The chemical problem at this site is to cover exposed aromatic and aliphatic side chains while also satisfying the charges and backbone groups scattered among them, on a surface made mostly of loops. The target was a bacterial dinitrogenase iron-molybdenum cofactor biosynthesis domain-containing protein, and the binder was a 76-residue helical minibinder. All structures and binding effects described here were predicted, and none was measured.

Target sequence: MKQNQKIAIPTNEGMLWPHFGKAPQVTIVIVEEGQIKESVIKQSPEHEHGAMPRFLAAEGCTDVVCGGLGQGAVQMLAELGIEVHAGAPALPVDQVLAMYLDDTIEYGDGSCHHDGCGGHHHHHE

Starting binder: SDEEMRRRLMRILNRFERQSNEILRRVRNAHIRRVAKQLLKLIKIAQEEPNVGEMRDIVQDAAAYMRALMRLVRAQ

Co-folded model of the target and the binder:
Amino acid sequence: MKQNQKIAIPTNEGMLWPHFGKAPQVTIVIVEEGQIKESVIKQSPEHEHGAMPRFLAAEGCTDVVCGGLGQGAVQMLAELGIEVHAGAPALPVDQVLAMYLDDTIEYGDGSCHHDGCGGHHHHHE
Amino acid sequence: SDEEMRRRLMRILNRFERQSNEILRRVRNAHIRRVAKQLLKLIKIAQEEPNVGEMRDIVQDAAAYMRALMRLVRAQ
């Protein structure tokens, strides 16, 4: 795990917002030497094409931990040098952050934008 | 076609909306109600999204959230 990160978590009212886009707020966390040094909540920019990825880049974020996101957002974040950790659970931001730092997030239960989206995990008609 | 896809996505969102509202009518647990209200906010955003590709992405995330909500309700 990276010892120094600036992590963005799409947020609404203290909860992980389930979709990267359209999040009302973003929680930005500074990690230095593996320790949380600062955590702030900022209002999201107006929801225009590419506004959120550019906002995160302007804030100096290195990583985003989110629920789901579309391929357009994935591509823009990659071009801006921001690593994406998608499929995080719909839990309070503090809990999601703790799980992220402990590398214990259970990805994919409800958000299958990665290799695990191949089939039977959904059990839907 | 985009119109067929949009109609299908709208039907899914309307179903989620009805289910979430039913949960809010009968469930008192504060956390469950908080999750249902978050989902309703996301549903409304999806219903108003003009780009069908963007709409589909939001619906996928709403579906995952709906499944999580139902698990919470069943476990109570």
């Amino acid at each position: 795990m990276k010892q120094n990160q600036k992590i963005a978590i799409p947020t609404n009212e203290g909860m992980l917002w389930p979709h990267f886009g359209k999040a009302p707020q973003v929680t930005i966390v500074i990690v230095e030497e593996g320790q949380i040094k600062e955590s702030v909540i900022k209002q999201s920019p107006e929801h225009e094409h590419g506004a959120m990825p550019r906002f995160l880049a302007a804030e100096g974020c290195t990583d985003v931990v989110c629920g789901g996101l579309g391929q357009g957002a994935v591509q823009m974040l990659a071009e801006l040098g921001i690593e994406v950790h998608a499929g995080a659970p719909a839990l309070p931001v503090d809990q999601v952050l703790a799980m992220y730092l402990d590398d214990t997030i259970e990805y994919g239960d409800g958000s299958c934008h990665h290799d695990g989206c191949g089939g039977h995990h959904h059990h839907h008609e | 076609s985009d119109e067929e896809m949009r109609r299908r996505l709208m039907r899914i969102l309307n179903r989620f909306e009805r289910q979430s509202n039913e949960i809010l009518r009968r469930v008192r647990n504060a956390h469950i109600r908080r999750v249902a209200k978050q989902l309703l906010k996301l549903i409304k955003i999806a219903q108003e999204e003009p780009n069908v590709g963007e709409m589909r992405d939001i619906v996928q995330d709403a579906a995952a959230y709906m499944r999580a909500l139902m698990r919470l309700v069943r476990a109570q």

In the starting model, binder helix 2 laid K41, L42 and I45 against the target's W17, while binder R34 and Q38 hydrogen-bonded to target E13 and N12, respectively. From helix 3, I58 and D61 met the target's H19, and Y65 rested on its P18 and A90. E49, in a binder loop, paired with target K22. Each candidate was built on the current lead, initially this design, and compared with it.

The first candidate combined R34F and R67N, and was predicted to bind far worse. Binder R34 had hydrogen-bonded to the backbone of target E13 and leaned on M15, whereas R67 only grazed target D109. The variant could not be placed reliably on the target. Phenylalanine cannot donate that side-chain hydrogen bond, a plausible cause, although the two replacements were not separated.

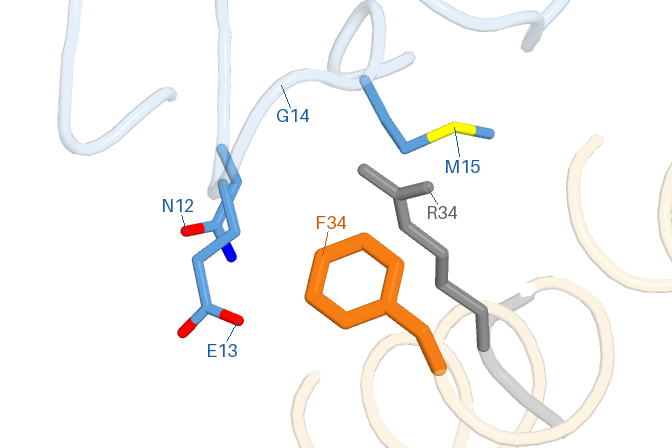
Binder R34F beside target N12, E13, G14 and M15, with the old side chain in gray, the new one in orange and target residues in blue. Throughout, dashed lines are the polar contacts of just the one model drawn; the description keeps to bonds found in a majority of the models.

With L42S, computed binding went down sharply. The leucine on helix 2 had nestled against target W17, P18 and H19, and no dependable binding arrangement emerged without it. A small hydroxyl side chain probably could not cover those rings.

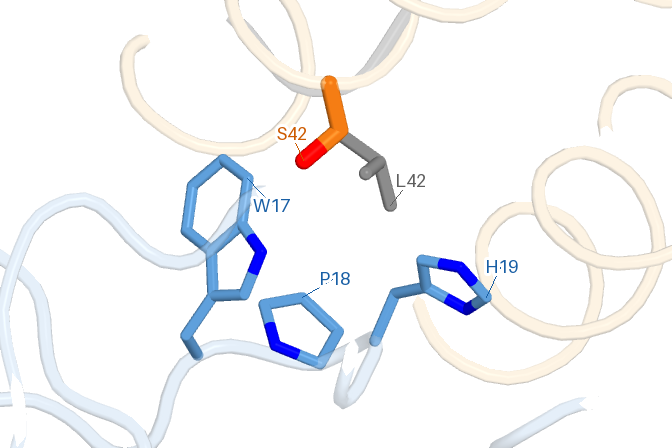
Binder L42S, laid onto the earlier design's pose, with target W17, P18 and H19.

Q38R was expected to reduce affinity greatly. This helix 2 glutamine had hydrogen-bonded to both the backbone and the side chain of target N12. The variant's placement was uncertain, so the reason is an inference: an amide can both donate and accept hydrogen bonds, while the longer arginine side chain only donates.

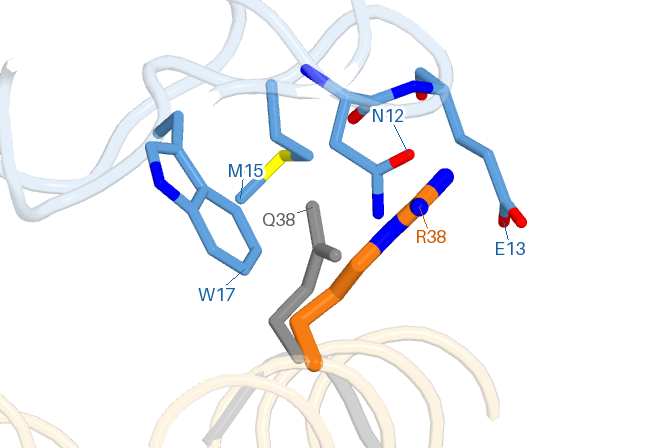
Binder Q38R, superimposed on the earlier design's pose, with target N12, E13, M15 and W17.

Next came R71Y on helix 3, and the modelled interface deteriorated severely. The arginine had made only glancing contact with target D109, yet the tyrosine variant had no convincing docked position. So slight an original contact does not explain so large a loss.

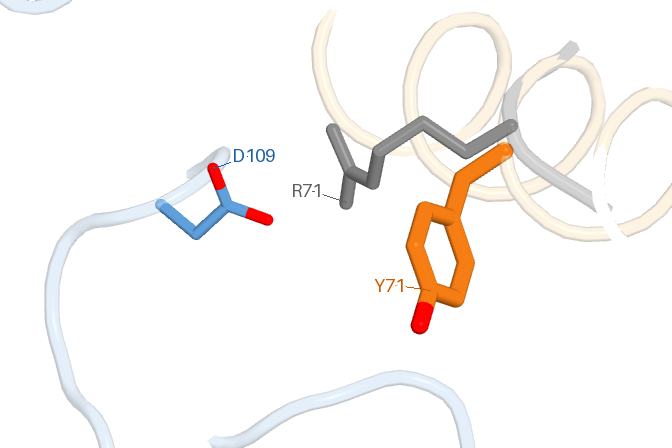
Binder R71Y with target D109.

The D61E candidate was predicted to bind much worse. Glutamate kept the aspartate's hydrogen bond to target H19 and its packing against H19 and G68. It even added a hydrogen bond to the backbone of target L69, while binder Q38 gained contact with target W17. The contacts do not account for the decline, though a longer acid may have been awkward to fit against this loop.

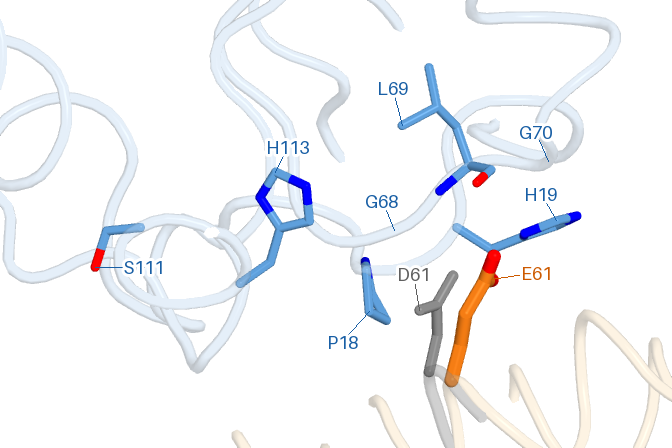
Binder D61E among target P18, H19, G68, L69 and G70.

K41R and Y65F were introduced together, and computed binding went down. Arginine retained the lysine's contact with target W17, reached P24 and hydrogen-bonded to N12. Phenylalanine sat on target P18 and A90 as tyrosine had. Losing the hydroxyl may have mattered, but no lost contact showed this, and neither replacement was tested alone.

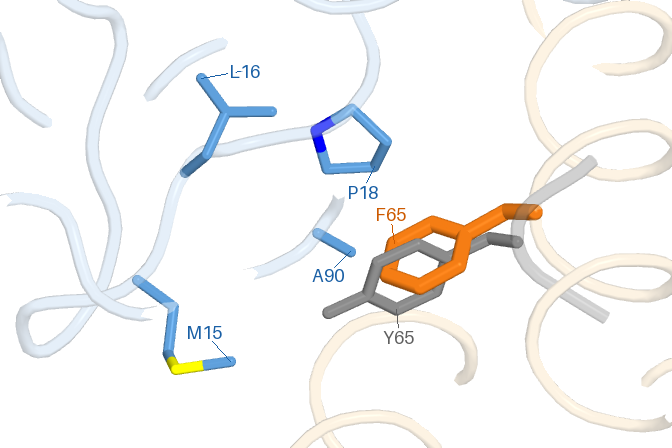
Binder Y65F with target M15, L16, P18 and A90.

L42V made the modelled interface deteriorate markedly. Valine still touched target W17 and P18 but no longer reached H19, and a new salt bridge from binder K41 to target E13 did not compensate. Taken with the serine result, this suggested that position 42 needed leucine's reach and shape as well as its hydrophobicity.

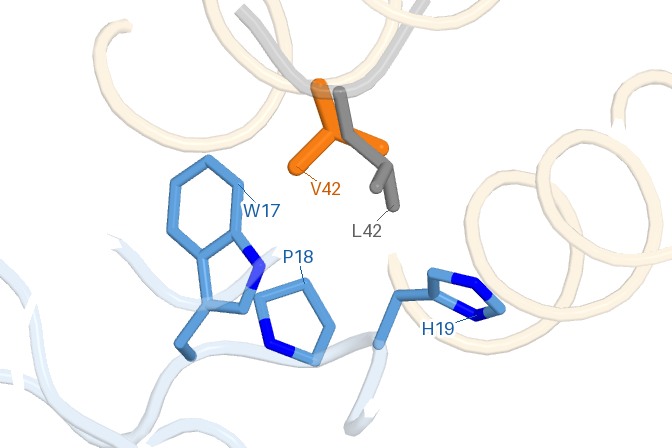
Binder L42V with target W17, P18 and H19.

R34H was expected to reduce affinity. Histidine stayed against target M15 and hydrogen-bonded to E13, and binder K41 gained a salt bridge to that same glutamate. However, the arginine's bond to the E13 backbone was gone. Both rings tried at position 34 may have been poor substitutes for a long, flexible donor.

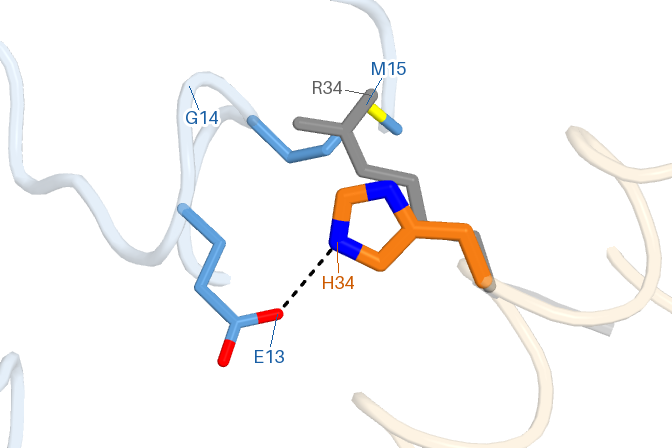
Binder R34H beside target E13, G14 and M15.

The candidate carrying D57N and A64G, both on helix 3, was predicted to bind far worse. D57 had brushed target H19 and G70, and asparagine brushed only H19. Position 64 had no persistent target contact before or after. These small differences explain little; glycine may have loosened the helix, or the lost charge may have mattered.

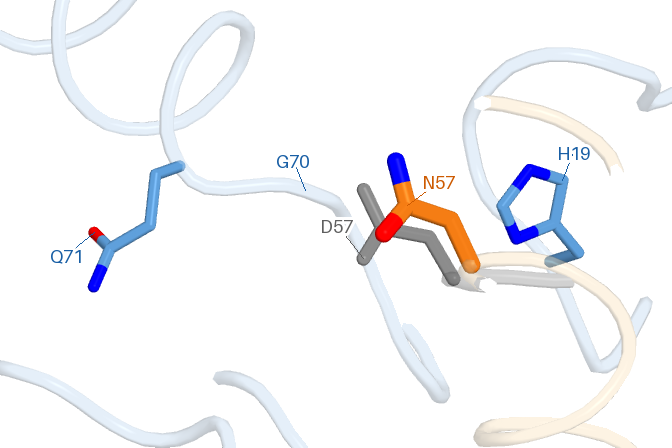
Binder D57N with target H19, G70 and Q71.

Computed binding dropped steeply with I45Y. The helix 2 isoleucine had packed against target W17 and K22, and the tyrosine variant gave no trustworthy bound structure. A large, rigid ring probably did not fit a space that suited a compact aliphatic group.

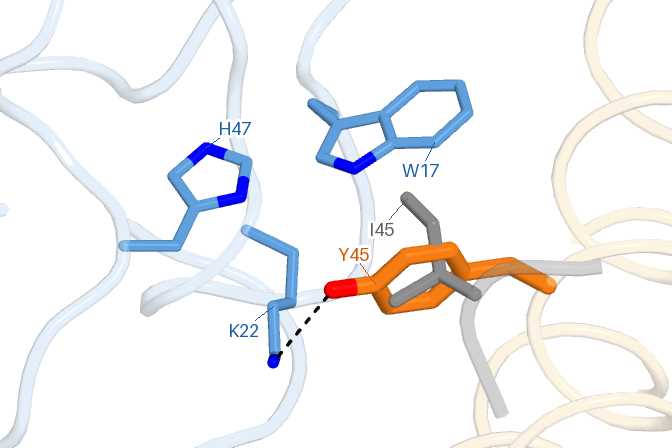
Binder I45Y with target W17, K22 and H47.

D57E together with D61S was expected to enhance affinity. Glutamate at 57 packed against target G70, which aspartate had only skimmed. Serine at 61 kept the hydrogen bond and packing with target H19 while giving up G68. A small neutral partner for the histidine may cost less to bury than an acid, consistent with D61E, but neither replacement can take the credit alone. Both were carried forward in the current lead.

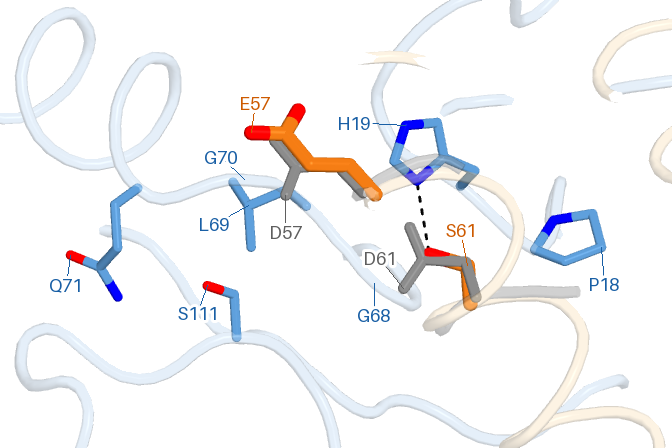
Binder D61S and D57E with target P18, H19, G68, L69, G70 and Q71.

On that background, I58T made the modelled interface deteriorate badly. Isoleucine had spanned target H19 and K22 in the current lead, whereas threonine touched only H19. The smaller, more polar residue likely left part of this patch uncovered.

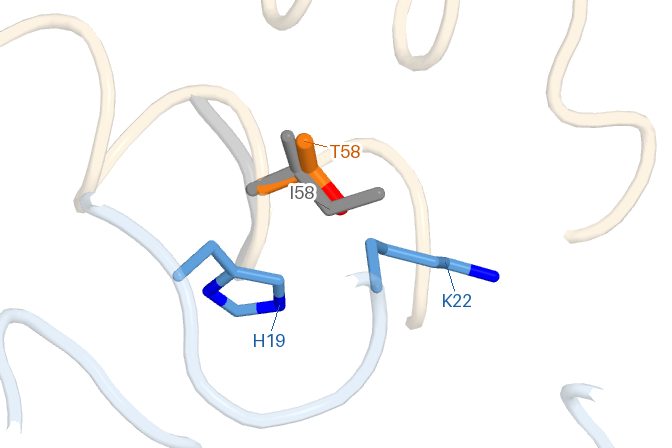
Binder I58T with target H19 and K22.

A63H left computed binding about the same and was not kept. Neither alanine nor histidine made a lasting target contact from this helix 3 position, which presumably had room for the larger group.

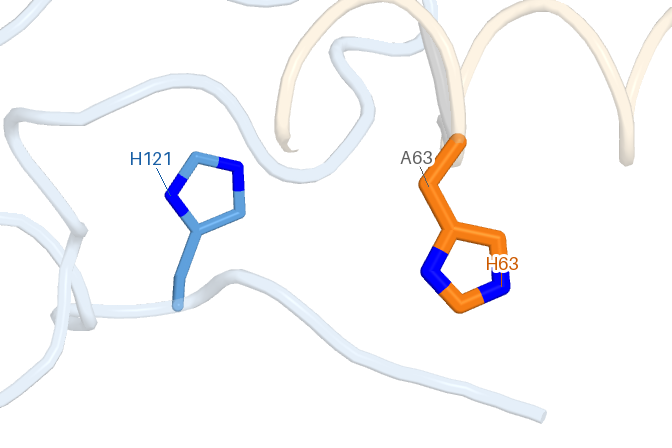
Binder A63H with target H121.

The I12F candidate was predicted to bind about as well as the current lead. This helix 1 position had no regular contact with the target in either form. Binder A64 picked up a contact with target D109 without evident benefit, and isoleucine stayed.

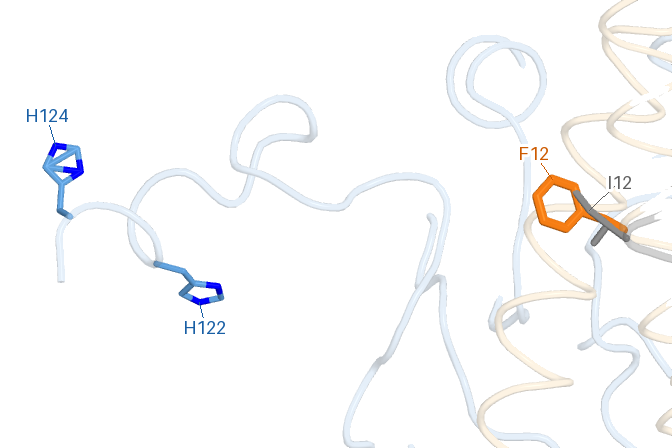
Binder I12F with target H122 and H124.

With R56I, expected affinity was essentially unchanged. Neither side chain engaged the target consistently, suggesting that this positive charge on helix 3 contributed little to the interface. The replacement was not carried forward.

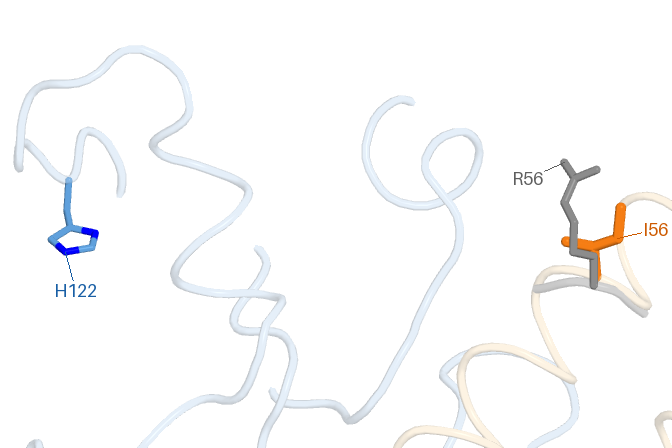
Binder R56I with target H122.

K41E reversed a charge on helix 2, and computed binding held steady. Like lysine in the current lead, glutamate hydrogen-bonded to target N12 and lay against W17, although it now brought a negative charge near target E13. The retained contacts may have mattered more than the sign of the charge. The current lead kept its lysine.

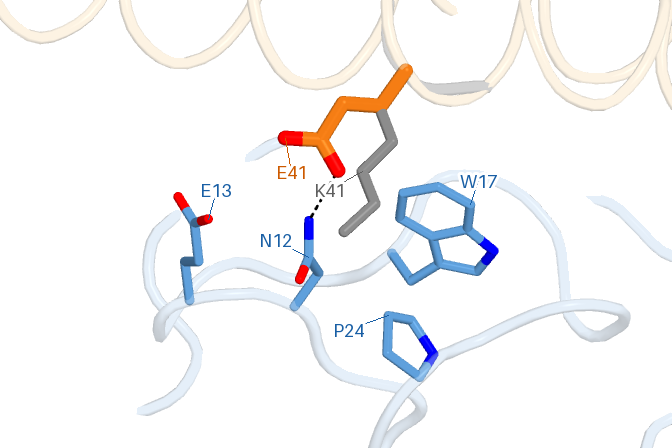
Binder K41E among target N12, E13, W17 and P24.

H31R paired with L42M was predicted to bind much worse. Binder H31 had rested on target L91, while arginine made only marginal contact with L91 and P92. Methionine at 42 kept target W17 and P18 but lost H19, just as valine had. That parallel made position 42 a likely contributor, without excluding H31R.

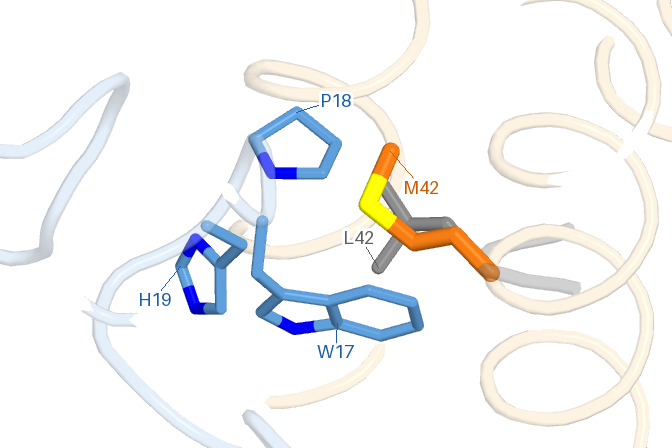
Binder L42M with target W17, P18 and H19.

With S20L on helix 1, the modelled interface improved, and this candidate became the current lead. Neither serine nor leucine held a direct target contact. Elsewhere, binder L39 gained packing against target P18 and binder Y65 against target G67, while the salt bridge from binder R67 to target D109 disappeared. Leucine favors helices and may have firmed up the bundle, adjusting how the other helices met the target.

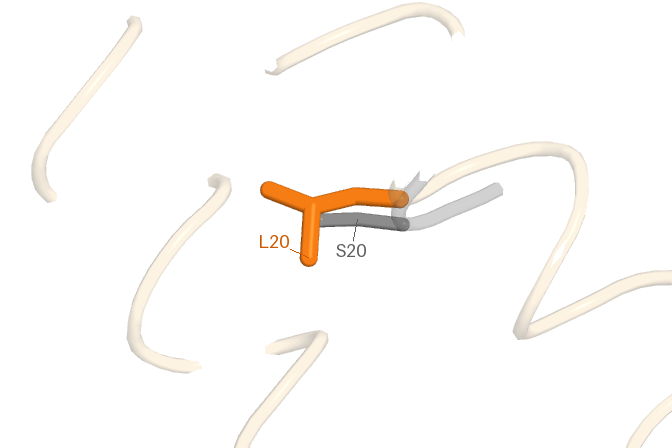
Binder S20L, with no target residue near enough to be drawn.

E54D combined with Y65Q was expected to reduce affinity. Shortening binder E54 removed its salt bridge to target K22. Glutamine at 65 kept contact with target P18 and the hydrogen bond to the A88 backbone, and added one to the A90 backbone, but lost the ring's packing on G67 and A90. New contacts from binder K41 to target E13 and binder S61 to target G68 did not make up the difference. Either replacement, or both, could have been responsible.

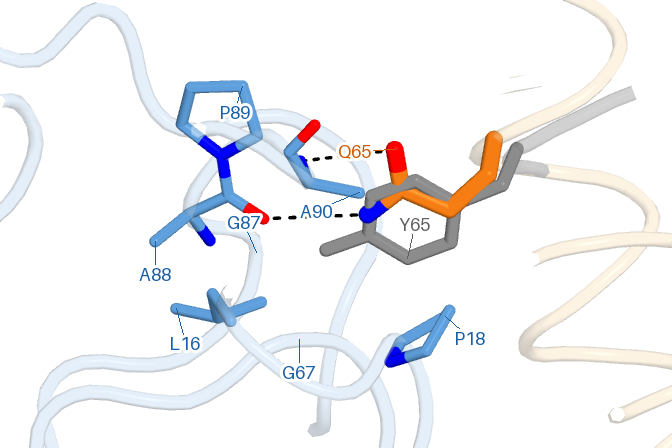
Binder Y65Q with target P18, G67, A88 and A90.

The best design overall carried S20L, D57E and D61S. It was predicted to bind far better than the starting binder, and its interface was modelled with confidence.

Final binder: SDEEMRRRLMRILNRFERQLNEILRRVRNAHIRRVAKQLLKLIKIAQEEPNVGEMREIVQSAAAYMRALMRLVRAQ

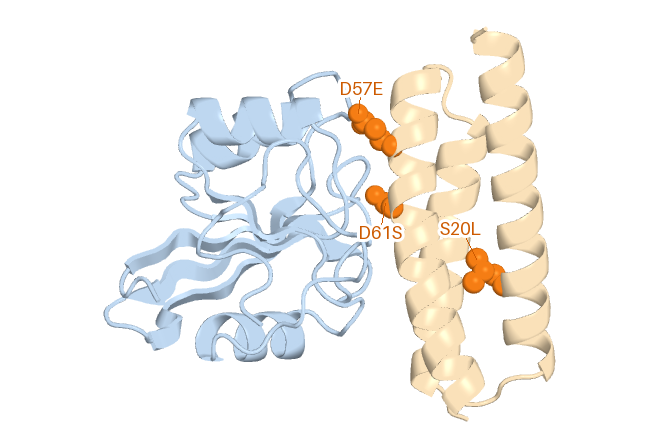
The whole final complex, with the target in pale blue, the binder in pale orange and the side chains that differ from the start as orange spheres.

For this target, the predictions favored closely fitted aliphatic side chains over its W17, P18, H19 and K22: leucine at binder position 42 and isoleucines at 45 and 58, supported by L39. Beside that patch, they favored arginine at 34 for the backbone of target E13 and glutamine at 38 for target N12. Binder E49 and E54 supplied acidic partners for target K22. On helix 3, the preferred combination was serine at 61, hydrogen-bonded to target H19, with glutamate at 57 against target G70. Tyrosine at 65 offered both ring packing and a hydrogen bond to the target backbone, although it was never varied alone. Away from the interface, leucine was favored over serine at binder position 20.

The models tolerated the single replacements tried at binder positions 12, 41, 56 and 63. They argued against shrinking or reshaping L42, making I58 polar, putting rings at 34, 45 or 71, and lengthening the side chains at 38 or 61. Extra hydrogen bonds or salt bridges often accompanied worse predicted binding, so the predictions favored preserving the fit around the target's W17, P18 and H19 over simply adding polar contacts.